# Swapping side chains on a minibinder for a 4Fe-4S ferredoxin-type protein

The target, a 4Fe-4S ferredoxin-type domain-containing protein from Pseudomonadota: MKYAITDKCVGCHACLLVCPSNAVFADPDNPKQFMIHPRRCTGCEDKFADPQCASICPVEEAIVNESAMAVNPLGSLTGIELRREC

The 93-residue starting binder: QHHFHLFSEEELRKRIFSIEEIEEQFRLLREEAMKSPRERVEAFGRVLVLFQQPNFQKYLKELYGEEQAKEIIKGLKRGLKRMRRKLIKELNQ

Here is the predicted structure of the unmutated complex.
Amino acid sequence: MKYAITDKCVGCHACLLVCPSNAVFADPDNPKQFMIHPRRCTGCEDKFADPQCASICPVEEAIVNESAMAVNPLGSLTGIELRREC
Amino acid sequence: QHHFHLFSEEELRKRIFSIEEIEEQFRLLREEAMKSPRERVEAFGRVLVLFQQPNFQKYLKELYGEEQAKEIIKGLKRGLKRMRRKLIKELNQ
């Protein structure tokens, strides 16, 4: 499964640091925006249980899967919607 | 200080680094984190300290305002601590 970065990205460089396949890069015309090279992205599945970019990203809805679904949906990182801890 | 030099966690806590030095440390630590799981754990420890550097926090505050920058930094630390903990657990197997 491949991942992509949305326009919610804040440019903190964190996903670049942790990507094990060197797939993350800054938009050269917008240093606040990072992008994932689709052919370099391995989905992390051969090395890690979770996508490393999504694991470090502090911004909800900044990382999406191939179905454009957020890996960190609203409420998942801030605790605002944590009432459903099961 | 302008060289290819990784600082220890202790040094990173005690000194104030410029944004350029912080970016250089991130670049070096990215390479370290790709070498092995053990080096990745150690690199993540240093990155956690770099997230607390005043000039890194100032960079984020200038972009997003003080409150949002604080939440970004908190989220980065939480995520990286969790990733590091999982990685340590996997190394012990």

The site combines helical target residues, including L16, L17, V18, Q52, S55 and I56, with loops carrying V10 to H13, C19, P20, N22, D50 and P58. The binder meets it with helices 2 to 5. All structures and binding effects here come from computation, and none from measurement.

Each trial makes one or more swaps in the incumbent, the best design so far, and is compared with it. Swapped positions always belong to the binder.

## Trial 1: F26->W

F26, in helix 2, rests against target L17. With tryptophan there, predicted binding is about the same. W26 keeps L17 and adds target H13, so there seems to be room for a larger ring but little reward. The starting design stays the incumbent.

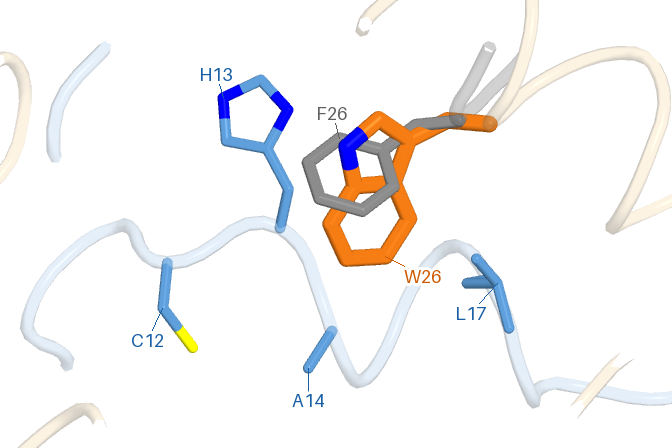
F26->W beside target H13 and L17, with the old side chain gray, the new one orange and target residues blue. In every panel, a dashed line is a polar contact in that particular model; the discussion ignores those that don't recur across predictions.

## Trial 2: F51->Y

F51, in helix 3, only grazes target A14 and I56. The variant is expected to be a far weaker binder and is dropped. No reliable bound arrangement emerges. The added hydroxyl may be hard to accommodate near these nonpolar groups, at least in this version of the binder.

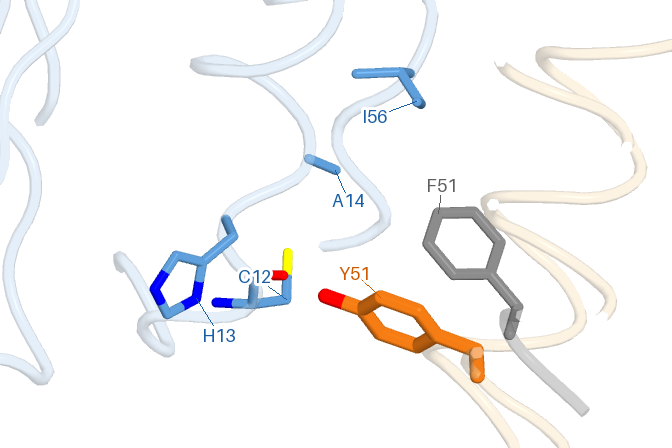
F51->Y, laid onto the earlier design's pose, near target A14 and I56.

## Trial 3: R30->E and Y64->L

R30, in helix 2, lies against target L16 and L17 and hydrogen-bonds to N22 and the L16 backbone. Y64, in helix 4, covers target V10 and bonds to its backbone.

Computed binding hardly moves, and the incumbent stays. E30 keeps only packing with L16, and L64 only packing with V10. New contacts, binder M34 with target P20 and binder L60 with target C12, may offset the lost hydrogen bonds.

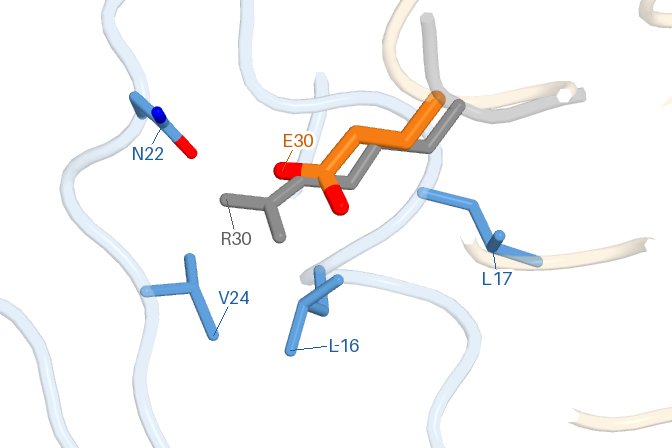
R30->E with target L16, L17 and N22.

## Trial 4: Y64->V

This time the tyrosine that covers and hydrogen-bonds to target V10 changes alone. Predicted binding is stronger, and this design becomes the incumbent.

V64 still touches V10, without the hydrogen bond. Binder F51 now settles against target L17 and I56, and binder Y59 bonds to the target G11 backbone. Removing the bulky ring probably lets neighboring side chains seat better.

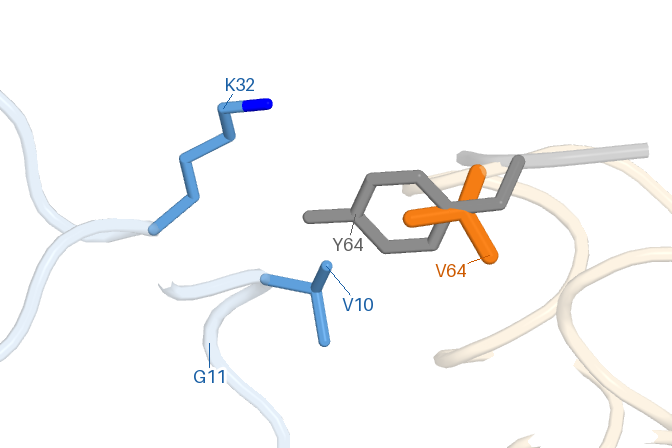
Y64->V near target V10, G11 and K32.

## Trial 5: R40->Q, F56->K, L60->I and L76->V

R40, in helix 3, touches target F48 and hydrogen-bonds to Q52 and the V18 backbone. F56 and L60, in helix 4, meet target C12, F56 only lightly. L76, in helix 5, contacts target C12 and P58.

Computed binding goes down sharply, with no dependable pose, and the set is discarded. Shortening the arginine and disturbing the nonpolar cover over C12 could each be responsible.

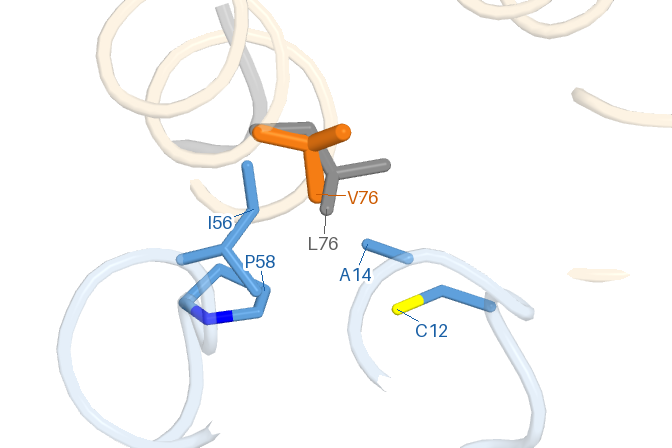
L76->V with target C12, I56 and P58.

## Trial 6: E31->K, M34->G, F51->Y and K86->Q

In helix 2, E31 has no lasting target contact, while M34 lies on target P20. F51 touches target L17 and I56, and K86, in helix 5, forms a salt bridge with target D50.

Predicted binding is much weaker, so the incumbent holds. The binder shifts, and Y51 hydrogen-bonds to the backbone of target C12 and A14. K31, G34 and Q86 make no steady contact. The new bonds apparently cannot repay the lost packing and salt bridge.

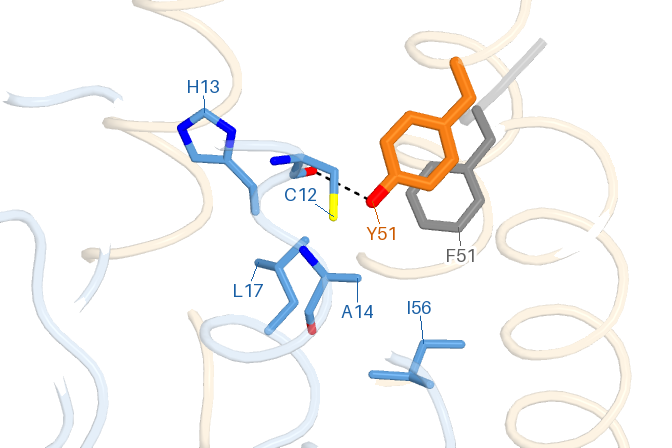
F51->Y among target C12, A14, L17 and I56.

## Trial 7: R30->H and V47->M

In the incumbent, R30 leans on target L16 and L17, and V47, in helix 3, brushes L17. This pair is expected to give a weaker binder and is not kept.

M47 reaches target H13, A14 and L17, but the binder moves. H30 touches only L16, binder F26 leaves L17, and binder R40 loses target V18 and F48. The longer methionine may push the binder out of position, though its effect is not isolated.

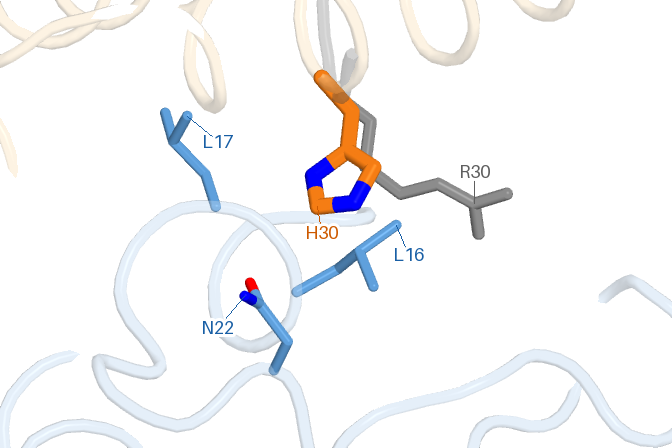
R30->H near target L16, L17 and N22, with the old binder laid onto the new pose.

## Trial 8: R30->D

The arginine lying along target L16 and L17 now becomes aspartate. Computed binding goes down, and the swap is rejected.

D30 hydrogen-bonds to target H13 and keeps L16, but the pose slips, again costing binder F26 its L17 contact and binder R40 its hold on V18 and F48. Since glutamate was tolerated in trial 3, short reach is a likelier cause than charge alone.

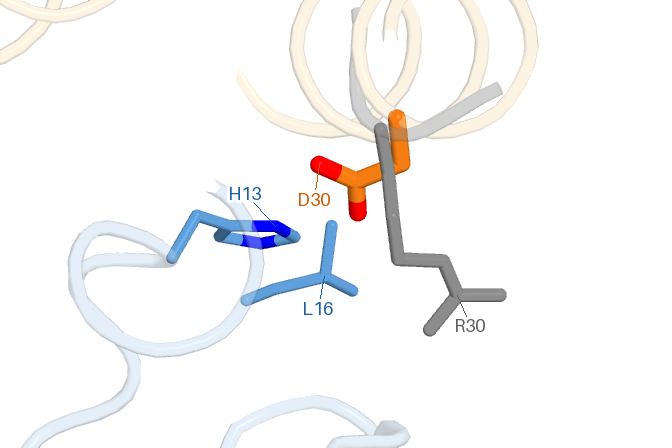
R30->D with target H13 and L16, the old binder laid onto the new pose.

## Trial 9: L6->F, F51->Y, K77->Y and R78->L

L6, in a loop, and K77, in helix 5, have no steady target contact. Their partner in this set, R78 of helix 5, forms a salt bridge with target E81, while F51 touches target L17 and I56.

Predicted binding is essentially unchanged, as is the incumbent. Y51 just grazes target A14, the other new residues make no lasting contact, and binder F44 gains target L17. The contacts do not explain why Y51 is tolerated here, but its cost evidently depends on context.

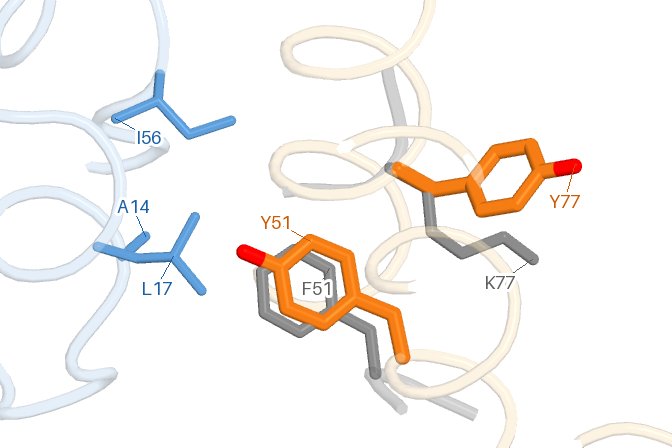
F51->Y and K77->Y, shown with target A14, L17 and I56.

## Trial 10: R30->H and G79->N

R30 rests on target L16 and L17, and G79, in helix 5, scarcely meets target S55. The result is expected to be a stronger binder, and both swaps enter the incumbent.

H30 fits against target L16, L17 and N22 and hydrogen-bonds to the backbone of L16 and C19. N79 touches target I56 and bonds to the backbone of I56 and C57. Compact polar side chains plausibly suit these exposed backbone groups. H30 fared differently in trial 7, so neither swap earns the credit alone.

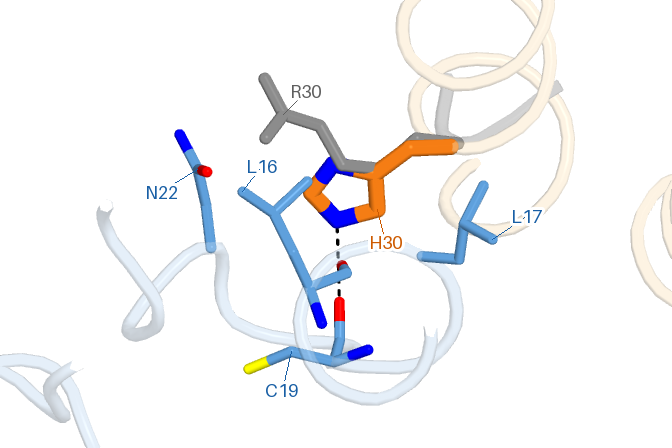
R30->H with target L16, L17, C19 and N22.

## Trial 11: I72->E and M83->Q

Both positions lie in helix 5. I72 touches target V10, and M83 nestles among target V18, Q52, S55 and I56. Computed binding drops steeply, and neither swap is kept.

E72 lies against target V10, P58 and V59, putting a charge in nonpolar surroundings. Q83 trades methionine's packing for a hydrogen bond to the Q52 backbone. Both sites probably prefer a hydrophobic side chain.

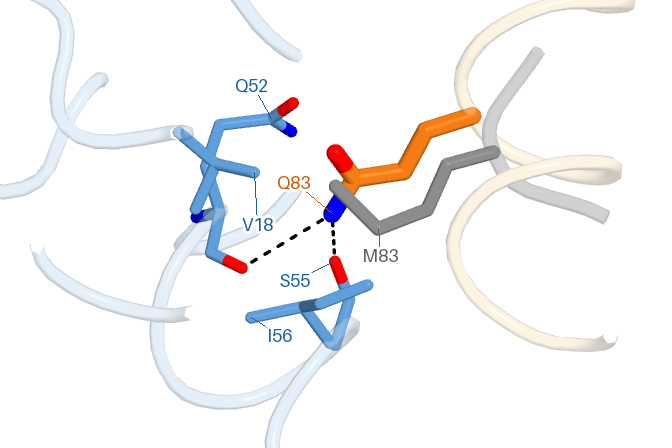
M83->Q among target V18, Q52, S55 and I56.

## Trial 12: E23->R, E39->G, L63->I and N79->G

E23, in helix 2, touches target H13, and L63, in helix 4, touches target K32. E39, in helix 3, has no steady target contact. N79 bonds to the backbone of target I56 and C57.

Predicted binding stays about level, and the incumbent remains. R23 and I63 keep the same partners, G39 has none, and G79 only skims I56. Either the asparagine's bonds are dispensable or other changes compensate, such as binder F56 closing onto target C12.

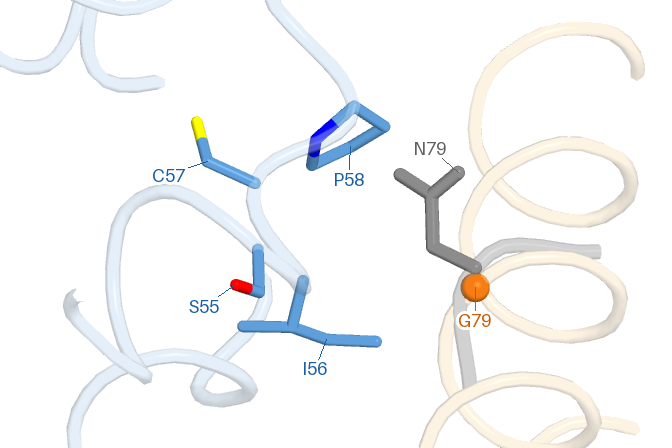
N79->G beside target S55, I56 and C57.

## Trial 13: E23->K, F26->I, Y59->R and V64->N

E23 touches target H13, and F26 covers H13 and L17. Y59, in helix 4, hydrogen-bonds to target H13 and the G11 backbone, while V64 sits on target V10.

Computed binding goes up, and all four swaps are carried forward. I26 preserves the ring's contacts, whereas K23 only brushes H13 and R59 only brushes target P31. N64 keeps V10 and hydrogen-bonds to its backbone and to target K32. A small amide that bonds without tyrosine's bulk is an attractive explanation, but it is not tested alone.

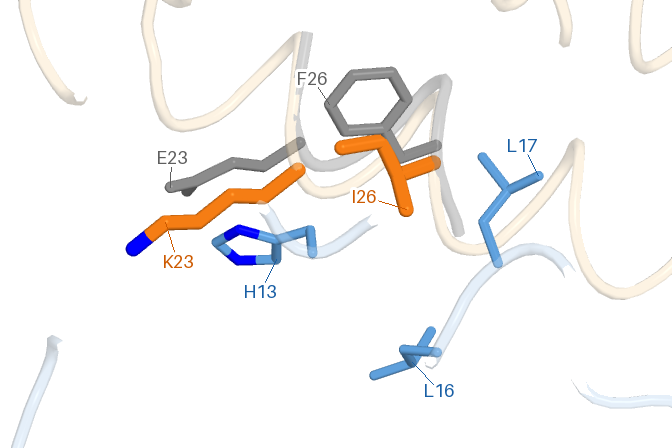
F26->I and E23->K near target H13, L16 and L17.

## Trial 14: I26->K, M34->V, L63->M and N64->Y

I26 contacts target H13 and L17, M34 meets target P20, and L63 meets target P31. N64 bonds to target V10 and K32. The variant is expected to be a much weaker binder and is set aside.

It docks differently: K26 has no steady partner, V34 meets target K47, M63 takes V10, and Y64 grazes target K8 and V59. A charge beside L17 and renewed bulk at position 64 are both plausible causes.

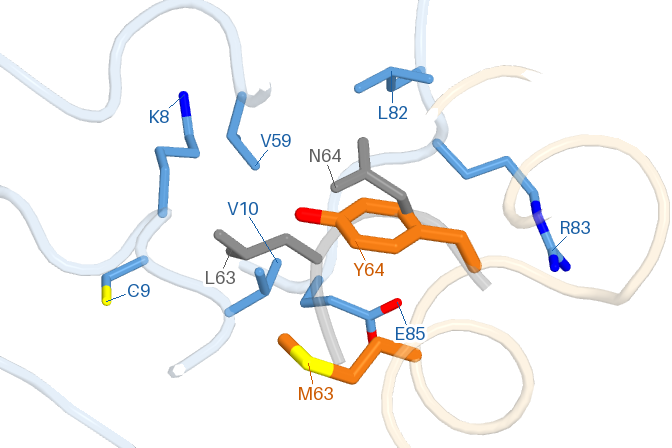
N64->Y and L63->M near target K8, V10 and V59, with the old binder laid onto the new pose.

## Trial 15: H30->R, F44->Y, F56->Y and N64->D

H30 bonds to the backbone of target L16 and C19, and N64 bonds to target V10 and K32. F44, in helix 3, covers target V18, and F56 lightly touches target C12.

Predicted binding is far weaker, leaving the incumbent in place. Y56 bonds to the C12 backbone and D64 forms a salt bridge with K32, but R30 and D64 lose the backbone bonds to L16 and V10. Although Y44 stays on V18, binder R40 and M83 both leave it. Disruption around V18 may outweigh the new polar contacts.

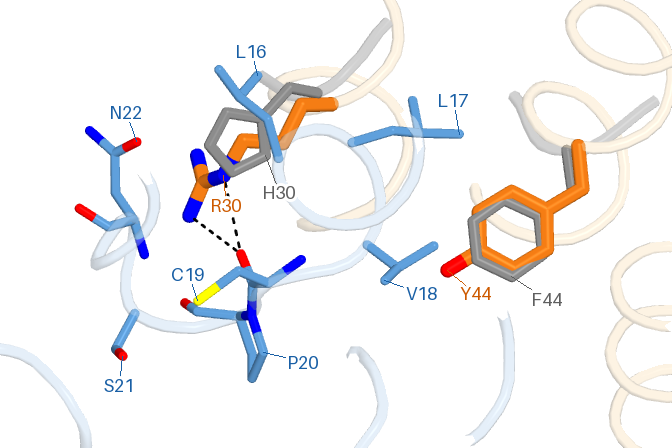
H30->R and F44->Y with target L17, V18, C19 and N22.

## Trial 16: I26->W, F56->I, L63->M and M83->Y

I26 lies on target H13 and L17, F56 skims target C12, and L63 touches target P31. M83 fills the space among target V18, Q52, S55 and I56.

Computed binding falls a long way, no convincing pose is found, and the set is dropped. Tryptophan at 26 was tolerated in trial 1, so suspicion falls more on the rigid tyrosine replacing flexible M83, without clearing the others.

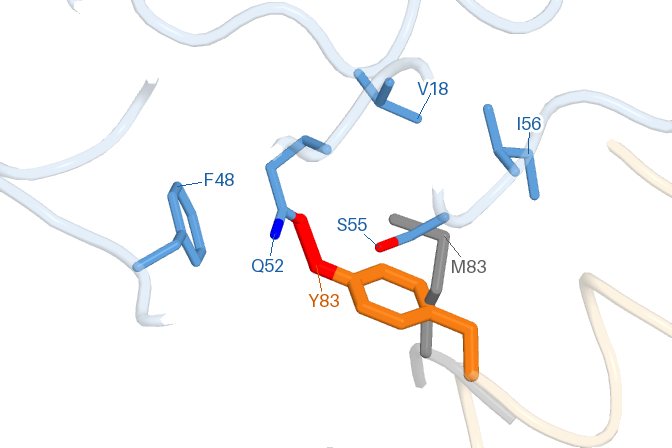
M83->Y among target V18, Q52, S55 and I56.

## Trial 17: L76->F

L76 spans target C12 and P58. With phenylalanine, predicted binding is weaker, so leucine stays. F76 keeps only P58, while binder H30 loses its packing on target L16 and binder M83 loses V18. The ring probably fits this spot poorly and unsettles contacts farther away.

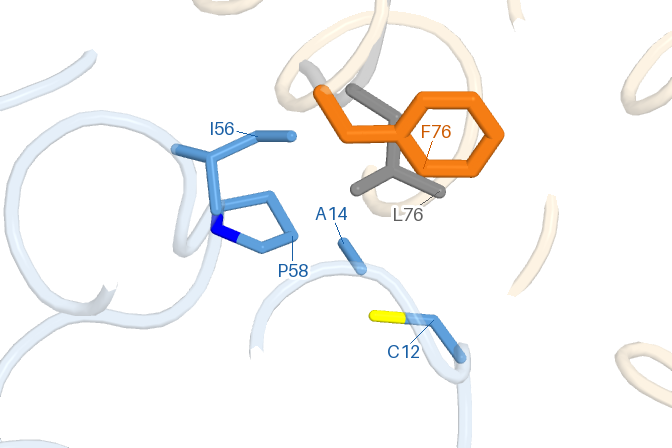
L76->F with target C12 and P58.

## Trial 18: R59->Q and G75->D

R59 makes only slight contact with target P31, as does G75, in helix 5, with target P58. The pair is expected to make a far weaker binder and is rejected.

Q59 has no steady partner. D75 presses on P58 and forms a salt bridge with target R83. Crowding a carboxylate against proline may cost more than that bridge returns, though the swap at 59 could contribute.

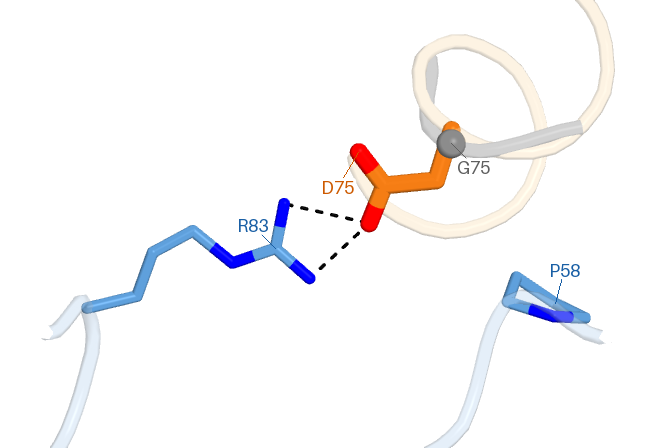
G75->D with target P58 and R83.

## The best design

The incumbent from trial 13 is the overall best: QHHFHLFSEEELRKRIFSIEEIKEQIRLLHEEAMKSPRERVEAFGRVLVLFQQPNFQKRLKELNGEEQAKEIIKGLKRNLKRMRRKLIKELNQ

It differs from the start by E23->K, F26->I, R30->H, Y59->R, Y64->N and G79->N. Its predicted binding is far stronger, and its interface is modelled with confidence.

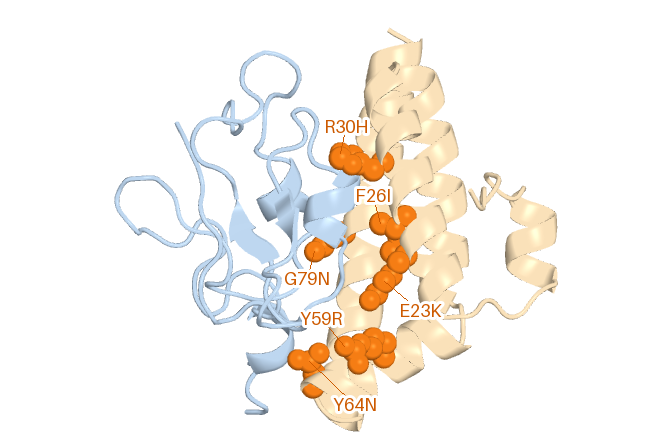
The whole final complex, with the target pale blue, the binder pale orange and side chains that differ from the start as orange spheres.

## What this target wants from a binder

The predictions favor close-fitting nonpolar side chains over the target's hydrophobic patches. Binder I26 and V47 cover target L17, F44 and M83 cover V18, and L80 joins M83 on I56. Binder I72 meets target V10, while L60 and L76 cover C12, with leucine preferred to phenylalanine at 76.

Around these patches, the favored designs use compact polar residues that bond to the target backbone: H30 to L16 and C19, N64 to V10, and, less clearly needed, N79 to I56 and C57. Longer basic side chains also remain, with binder R40 reaching target V18 and Q52, and binder K86 pairing with target D50.

The predictions argue against tyrosine at 64, aspartate at 30 and, in most settings tried, tyrosine at 51. From grouped swaps, they more tentatively discourage replacing M83 or placing charges at 26, 72 or 75. A new hydrogen bond or salt bridge seldom improves computed binding when existing packing is lost to make it.